Student: The target is ribonuclease 3 from a Bacteroidota bacterium, an enzyme that cuts double-stranded RNA. The stretch used may be only one domain of it.
Target sequence: MQKTTGFTPNNIEIYELAFVHKSASVYHGKGFSVNNERLEFLGDSILDSIVADYLFEIYPNENEGFLTNLRSRIVNRQSLNELAVKIGIDNYIKAQGDKSGLSPSMMGNALEAFIGASFIDKGYKVTKKFVITKLITNYTNLKTLCKTDTNYKGQIIDWVQKNKKEIEFISVEEEAYTKSGKIFIAKLLINGKEISSGKAECKKDAEQHASEIALNIINQKKL
The binder is a 63-residue minibinder.
Starting binder sequence: SEARRRRELRREFLLRQMAAFMKNSEEFEKAYRESGDEEGRKKFKEGVEEVFDELRKKYKKLR

A model of the two together, with the target as the first chain:
């Protein structure tokens, strides 16, 4: 467990409760104050808090809508199911012999219940370190999750503001249509001069491409 | 100033985080009270206090 989580449990019994499937939960009213479902609910709250706090720190110039949307992409059911398998939660469930009780779509619930158990057993700081280091840093591709609202456009906007310049994006649809739909060309201008252009199947992606090219030009000091 | 506006947005975000967590934690505290699990209740309250201590420290840094 320590290699998977980076911590040593104080009380293994609550983690065993986290992995008990709902249909096998005979612990109701038998000395346990919480069951697997209650641990899932707690874990969801803790995970949301930790992820929101982390994203707020690493994206200080983004608005609340961006942060909330990105958090939702990290903690949605599909992402949690994939994370649970990647850290090995399915091995613990199989060791308890409940093959018929959990589908792949339920692995994320087990991960949330595990996080809830970790919070009760080890507290917030240990749980936060586990979530950030083991789930987010090792197994979540934040760059891929951000691709429609990526750092490139934000970075170039920050650069022009710091250097007291003006930036403009001019987007046009390509006049010649292809089979797969419309193509957008985004031109990026700094102080009225076109610095780069990007091409994509939507306006937003074309702007990101233009921004990436402009950053490369700036980094090579061709501006 | 733009730096003051960003600090205000961060403070508001932290307040919403604390409010949401407080709401969820009340349901758990109630469940512990009703079950009579005093050891679990104590550990849960300690964890909740740790969360709020962390969030309050961040809130004060943004004043």
């Amino acid at each position: 467990m320590q290699k998977t989580t980076g911590f040593t449990p104080n009380n293994i019994e609550i983690y065993e409760l986290a992995f008990v499937h709902k249909s096998a939960s005979v612990y109701h009213g038998k000395g346990f104050s919480v069951n697997n479902e209650r641990l899932e609910f707690l874990g969801d709250s803790i995970l949301d808090s930790i992820v929101a706090d982390y994203l707020f720190e690493i994206y200080p110039n983004e608005n609340e809508g961006f942060l909330t949307n990105l958090r939702s992409r990290i903690v949605n059911r599909q992402s949690l199911n994939e994370l649970a398998v990647k850290i090995g939660i399915d091995n613990y469930i199989k060791a308890q012999g409940d093959k018929s009780g959990l589908s792949p779509s339920m692995m994320g619930n087990a991960l949330e219940a595990f996080i809830g158990a970790s919070f009760i057993d080890k507290g917030y700081k240990v749980t936060k370190k586990f979530v950030i280091t083991k789930l987010i840093t090792n197994y979540t591709n934040l760059k891929t999750l951000c691709k429609t609202d990526t750092n490139y456009k934000g970075q170039i906007i920050d650069w022009v503001q710091k250097n007291k310049k003006e930036i403009e994006f001019i987007s046009v649809e390509e006049e010649a249509y292809t089979k797969s739909g419309k193509i957008f060309i985004a031109k990026l201008l700094i102080n009225g001069k076109e610095i780069s252009s990007g091409k994509a199947e939507c306006k937003k992606d074309a702007e990101q491409h233009a921004s990436e090219i402009a950053l490369n030009i700036i980094n090579q000091k061709k501006l | 100033s733009e730096a003051r506006r960003r600090r205000e947005l961060r403070r508001e975000f932290l307040l919403r985080q604390m409010a949401a967590f407080m709401k969820n934690s009340e349901e758990f505290e109630k469940a512990y009270r009703e079950s009579g699990d005093e050891e679990g209740r104590k550990k849960f309250k300690e964890g909740v206090e740790e969360v709020f201590d962390e969030l309050r420290k961040k809130y004060k840094k943004l004043r």
What does the site look like, and how do we know how a change fares?

Tutor: The site is mostly helical surface. One part runs from Arg38 to Arg71 on the target, the other from Phe119 to Lys128, with loop residues such as Val34, Pro60 and Gly123 at the edges. Greasy residues (Phe41, Leu42, Phe56, Leu67, Phe119, Ile120) sit among charged ones (Arg38, Asp53, Glu57, Glu64, Lys128). Structures and outcomes alike come from a structure prediction model; no assay measures any of them.

Student: Trial 1 is Phe21→Tyr, on the binder's first helix. It adds a hydroxyl to an aromatic ring. How does it fare?

Tutor: It is predicted to be harmful, so the incumbent keeps Phe21. The model can't settle on how either version sits against the target, so no contacts can explain the result. A plausible inference is that Phe21 prefers greasy surroundings, which a hydroxyl disturbs.

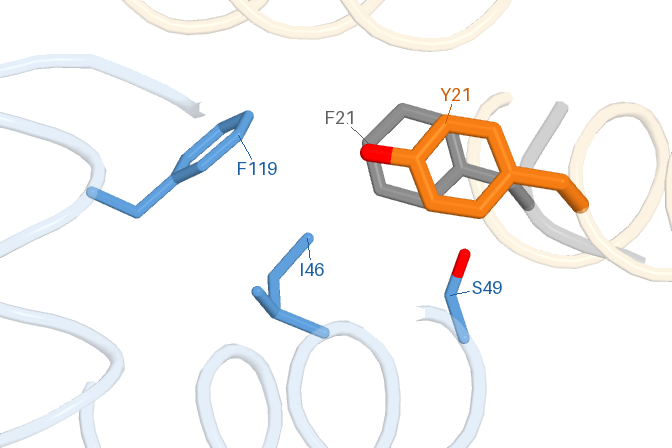
Close-up of Phe21→Tyr, with the old side chain in gray, the new one in orange and the target's Ile46, Ser49 and Phe119 in blue. Here and below, any dashes link polar atoms that lie close in one sampled model; only those that persist from model to model count as bonds in the text.

Student: Trial 2 is Arg16→Val, also on helix 1. A long, positive side chain becomes a short, greasy one.

Tutor: Predicted binding is weaker, and Arg16 stays. There is still no trustworthy pose before or after. What is certain is that valine has no charge to offer an acidic partner; whether that causes the loss can't be read from contacts here.

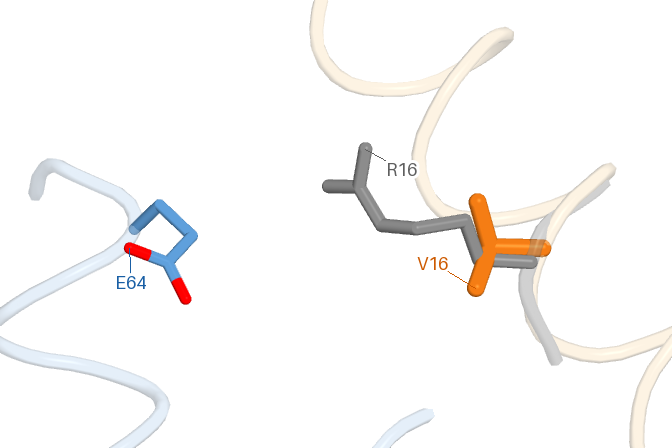
Close-up of Arg16→Val, with the target's Glu64.

Student: Trial 3 swaps a small polar side chain on helix 1 for a large aromatic one: Asn24→Tyr.

Tutor: This one is predicted to be harmless, about level with the incumbent, and it isn't carried forward. With the placement of the binder still uncertain, the sensible reading is only that position 24 seems to tolerate a change of size.

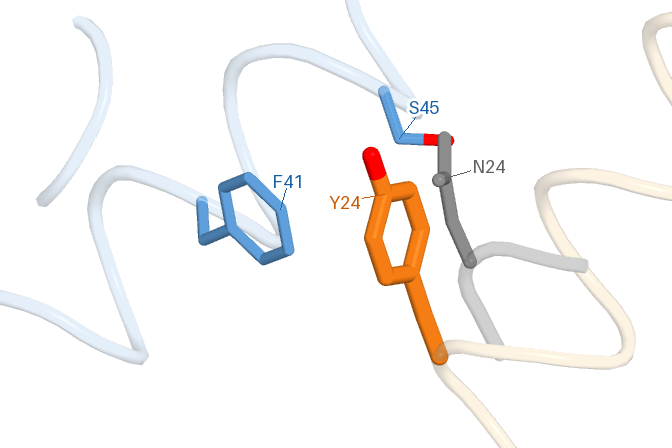
Close-up of Asn24→Tyr, with the target's Phe41 and Ser45.

Student: Trial 4 moves to the second helix, with Glu54→Ala. That removes a negative charge and most of the side chain.

Tutor: The change makes no real difference to predicted binding, and the incumbent keeps Glu54. Neither version has a dependable pose, so we can't say what Glu54 does at the interface, only that trimming it costs nothing clear.

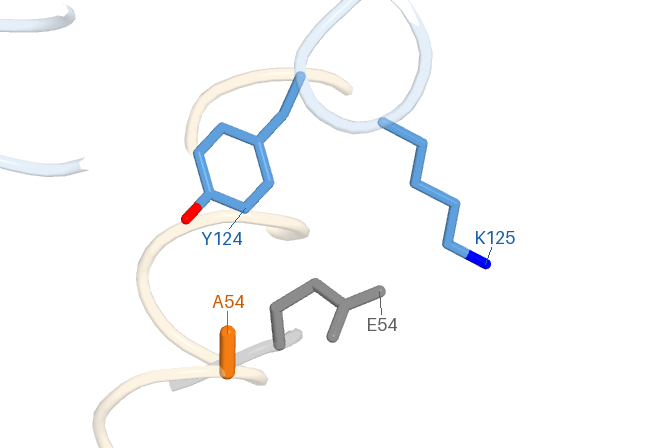
Close-up of Glu54→Ala, with the target's Tyr124 and Lys125.

Student: Trial 5 is Phe13→Glu, back on helix 1: a greasy ring for a negative charge.

Tutor: It is predicted to bind more weakly, and Phe13 remains. The contacts are again unresolved. The likely reason is the loss of a large greasy side chain, since a charged glutamate is a poor stand-in for one.

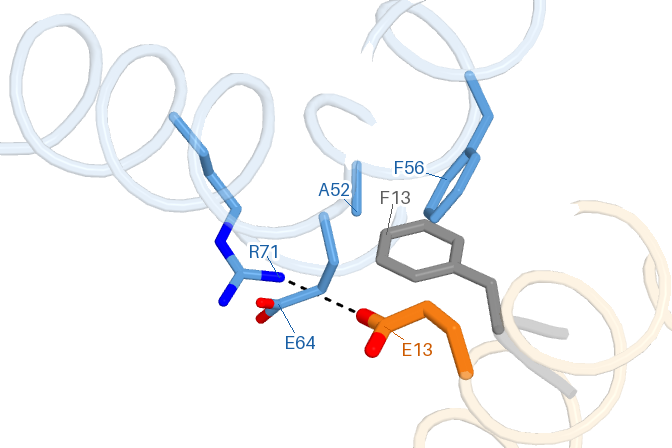
Close-up of Phe13→Glu, with the target's Ala52, Phe56, Glu64 and Arg71.

Student: In trial 6, Tyr32→Gln, near the end of helix 1, an aromatic ring gives way to a flexible polar chain.

Tutor: Predicted binding is about the same, so the incumbent is unchanged. Without a reliable pose, nothing shows what Tyr32 was touching, and the result gives no reason to prefer either residue.

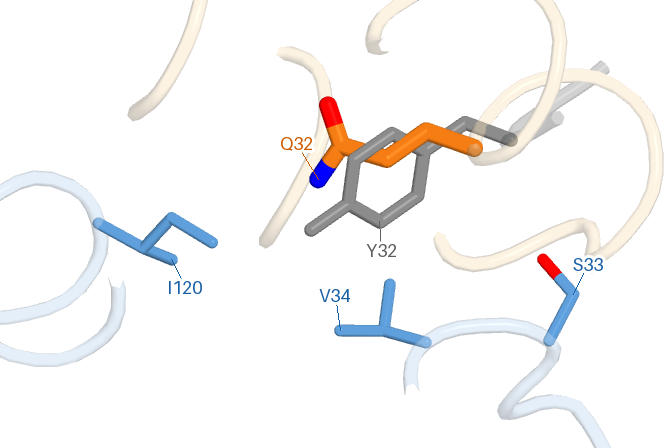
Close-up of Tyr32→Gln, with the target's Ser33, Val34 and Ile120.

Student: Trial 7 is Leu55→Phe on helix 2. Both are greasy, but phenylalanine is larger and aromatic.

Tutor: It is predicted to be helpful, and Phe55 joins the incumbent. The model now offers a pose that can be read, yet Phe55 itself holds no lasting contact with the target. The contacts therefore don't explain the gain.

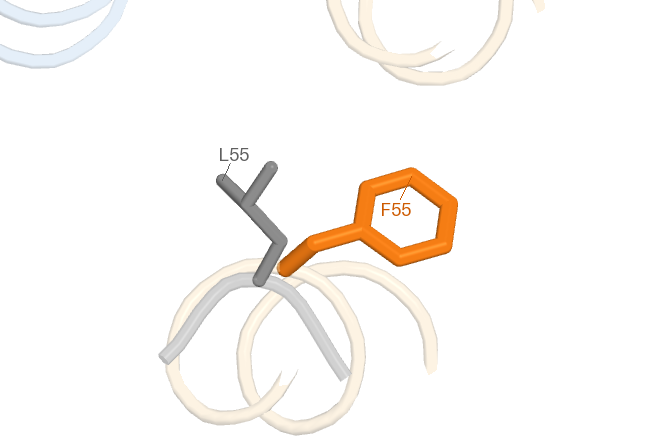
Close-up of Leu55→Phe; no target residue is close enough to be drawn.

Student: With Phe55 in place, trial 8 tests Glu12→Arg on helix 1, a full reversal of charge.

Tutor: It comes out as harmless, level with the incumbent, and Glu12 is kept. Neither Glu12 nor Arg12 holds on to the target. The binder's Arg16 does come to rest against the target's Glu64, with no clear benefit. A side chain that doesn't engage the target may simply have little influence.

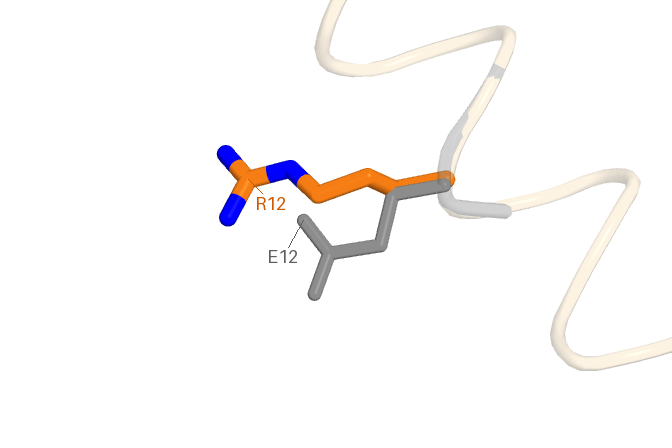
Close-up of Glu12→Arg; no target residue is close enough to be drawn.

Student: Trial 9 returns to position 54 on helix 2, this time with Glu54→Asn. The charge goes but the side chain stays polar.

Tutor: Predicted binding is stronger, and Asn54 is carried forward. Glu54 forms a salt bridge with the target's Lys128 and lies along Tyr124, but it also sits near Asp53, another negative charge. Asn54 instead hydrogen-bonds with Asp53, Tyr124 and Lys128 and still rests on Tyr124. Relief from the repulsion, with hydrogen bonding retained, probably matters more than the lost salt bridge. Nearby, the binder's Phe55 now meets Asp53 and its Lys58 meets Phe56.

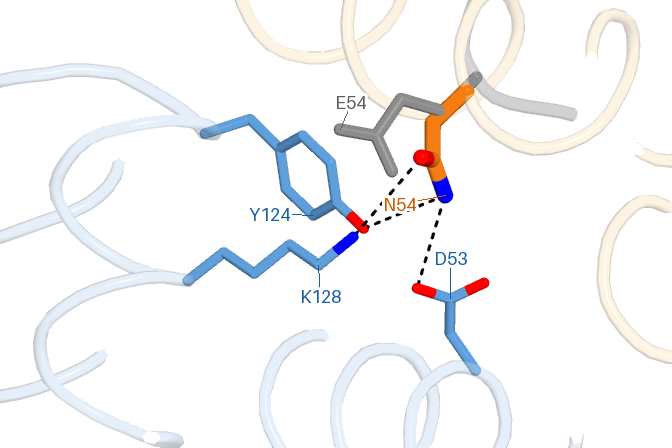
Close-up of Glu54→Asn, with the target's Asp53, Tyr124 and Lys128.

Student: Trial 10 is Phe44→His, at the start of helix 2. The ring stays aromatic but becomes smaller and more polar.

Tutor: The new version is predicted to bind more tightly, and His44 enters the incumbent. Phe44 leans on the target's Leu42 and Phe119; His44 keeps Phe119 and trades Leu42 for Ile120. Elsewhere the binder's Tyr32 gains Val34, while Asn24 loses a hydrogen bond to Ser45 and Phe55 lets go of Asp53. Histidine's aromatic ring can still suit Phe119, but these mixed exchanges don't really explain why it does better.

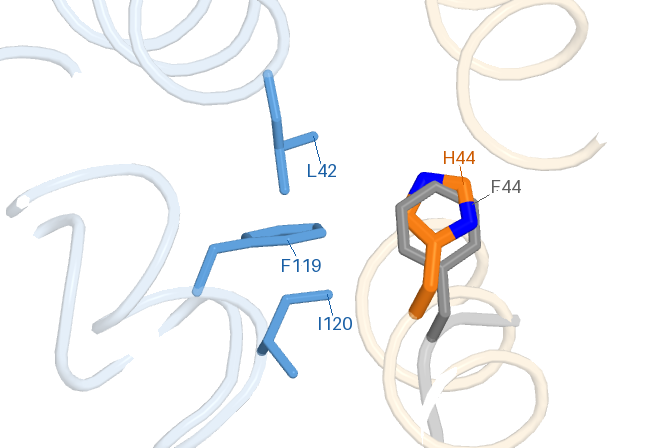
Close-up of Phe44→His, with the target's Leu42, Phe119 and Ile120.

Student: Trial 11 is Val48→Ile, in helix 2. It adds a single carbon to a greasy side chain.

Tutor: It is predicted to be very harmful, and Val48 stays. Both residues touch the target's Phe119, so the listed contact survives, and the binder's Ser35 even picks up Ser33. Perhaps there is too little room for the extra bulk, though the contacts alone don't prove it.

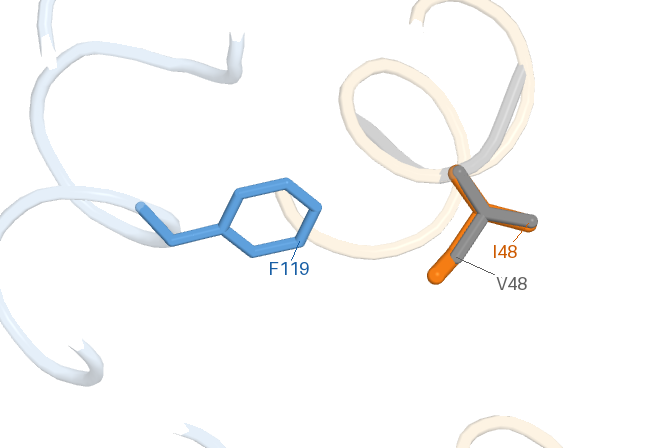
Close-up of Val48→Ile, with the target's Phe119.

Student: Trial 12 is Asn24→Asp, on helix 1. The size barely changes, but a negative charge appears.

Tutor: There is no clear change in predicted binding, and Asn24 is retained. Both side chains lie against the target's Phe41 and Ser45. Asp24 adds a hydrogen bond to Ser45, but that brings no visible advantage. Along with the tyrosine result, this suggests a forgiving position.

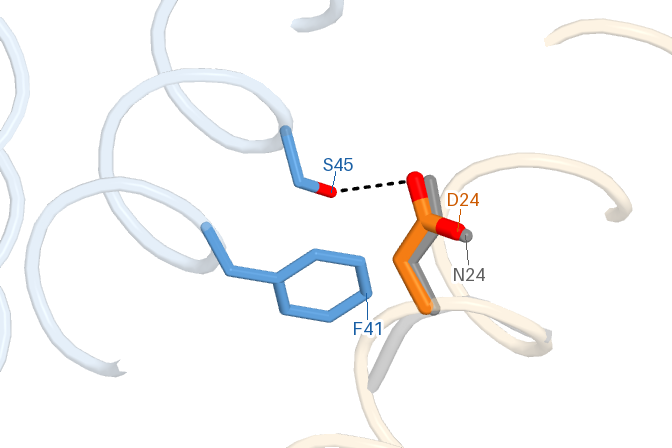
Close-up of Asn24→Asp, with the target's Phe41 and Ser45.

Student: Trial 13 revisits position 16 on helix 1 with Arg16→Lys, one positive side chain for another.

Tutor: This is predicted to be harmless, and the incumbent keeps Arg16. Arginine and lysine each form a salt bridge with the target's Glu64. Since valine does worse here, positive charge looks like the feature that counts, although valine was tried before any pose could be trusted.

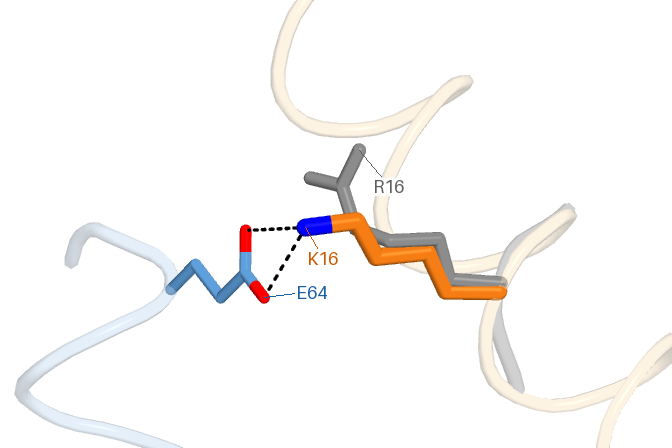
Close-up of Arg16→Lys, with the target's Glu64.

Student: Trial 14 makes a similar like-for-like swap on helix 2, Lys42→Arg.

Tutor: Predicted binding holds level, and Lys42 stays. Neither residue keeps a lasting hold on the target, which fits the small effect. The binder's Arg6 gains a hydrogen bond to Asn61, but this doesn't lift the design.

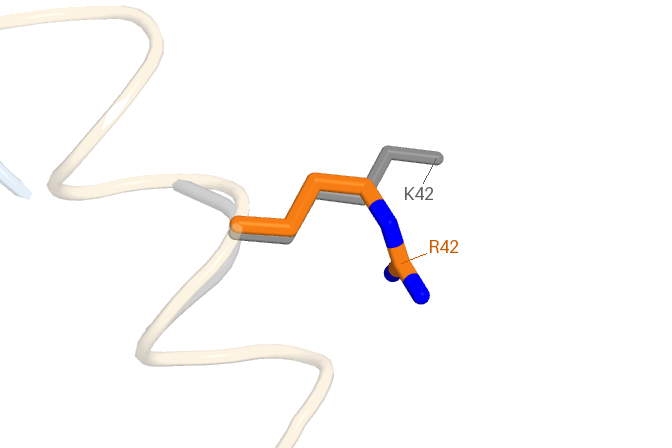
Close-up of Lys42→Arg; no target residue is close enough to be drawn.

Student: Trial 15 is Glu50→Phe on helix 2, a negative side chain for a greasy aromatic one.

Tutor: Predicted binding is far weaker, and Glu50 remains. Its side chain hydrogen-bonds to the backbone of the target's Tyr124 and rests against that residue. With Phe50, the model loses its confident placement of the binder altogether. Phenylalanine's side chain can't make that hydrogen bond, which probably contributes.

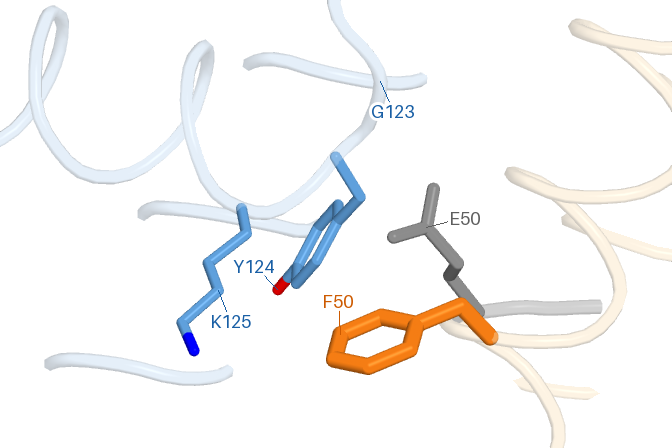
Close-up of Glu50→Phe, with the target's Gly123, Tyr124 and Lys125.

Student: Trial 16 is Arg10→Met on helix 1. The side chain stays long but loses its charge.

Tutor: It is predicted to be severely harmful, so Arg10 stays. Arg10's side chain hydrogen-bonds to the backbone of the target's Phe56 and Pro60 and lies against both. Met10 keeps Phe56 and adds Glu64 and Leu67, but can't replace the hydrogen bonds, a likely reason for the drop. The binder's Ala31 and His44 also lose Arg38 and Phe119, while Leu62 gains Phe56.

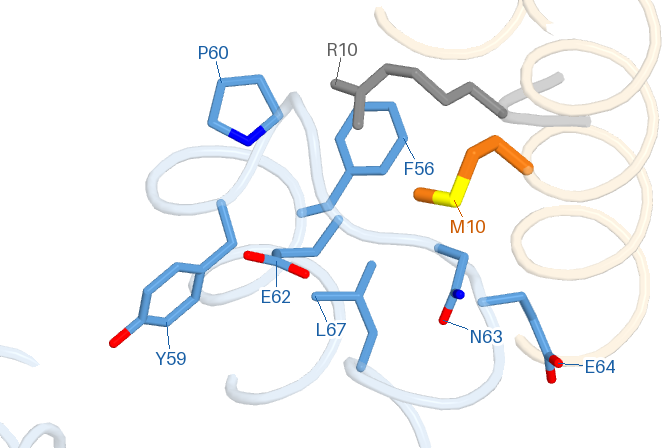
Close-up of Arg10→Met, with the target's Phe56, Tyr59, Pro60, Glu62, Asn63, Glu64 and Leu67.

Student: Trial 17 is Phe28→Trp on helix 1, a larger aromatic for a smaller one.

Tutor: The predicted effect is strongly harmful, and Phe28 is kept. Both rings meet the target's Arg38, Phe41 and Leu42, so the loss isn't in that list. Tryptophan's extra size may disturb the fit: Ala31 drops Arg38 and Asn54 drops its hydrogen bond to Tyr124, though Asn24 gains one to Ser45.

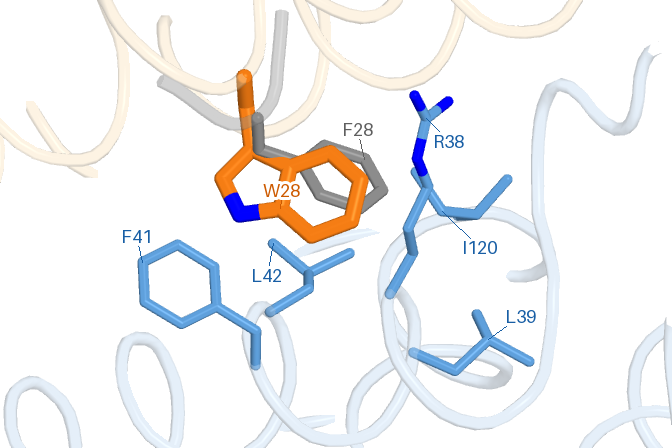
Close-up of Phe28→Trp, with the target's Arg38, Leu39, Phe41, Leu42 and Ile120.

Student: So which design is the overall best?

Tutor: The one from trial 10, carrying Leu55→Phe, Glu54→Asn and Phe44→His. Its predicted binding is far stronger than the starting design's, and its modelled interface is confident.
Final binder sequence: SEARRRRELRREFLLRQMAAFMKNSEEFEKAYRESGDEEGRKKHKEGVEEVFDNFRKKYKKLR

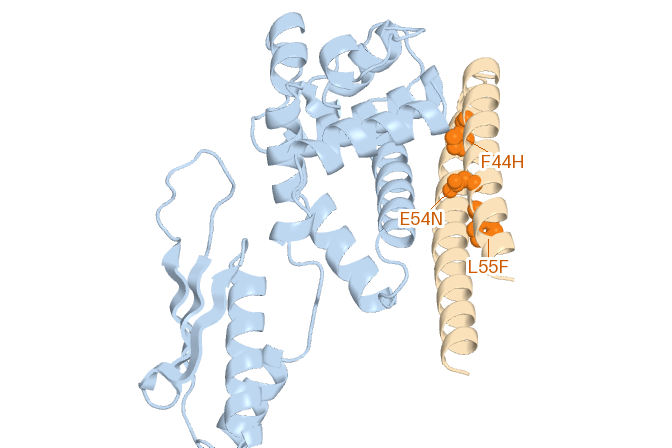
The whole final complex, with the target in pale blue, the binder in pale orange and the side chains that differ from the start as orange spheres.

Student: What does this target want from a binder?

Tutor: The predictions favor two helices that match its mix of greasy and charged surface. On helix 1, position 10 wants arginine, to reach the backbone at Phe56 and Pro60. Position 13 wants a greasy ring among Ala52, Phe56 and Leu67, and position 16 a positive charge for Glu64. Phenylalanine is favored at 21, beside Ile46, and at 28, against Arg38, Phe41 and Leu42.

On helix 2, His44 and Val48 meet Phe119, Glu50 holds the backbone of Tyr124, and position 54 wants a neutral, hydrogen-bonding side chain near Asp53. Lys58 pairs with Asp53 and Glu57, but no trial tests it. Phe55 helps for reasons the contacts leave open.

Avoid adding bulk at 28 or 48, even when it is greasy, and avoid giving up the polar side chains at 10 and 50. Positions 12, 24 and 42 look tolerant. Lessons from the first six trials are the least certain, because no dependable pose supports them.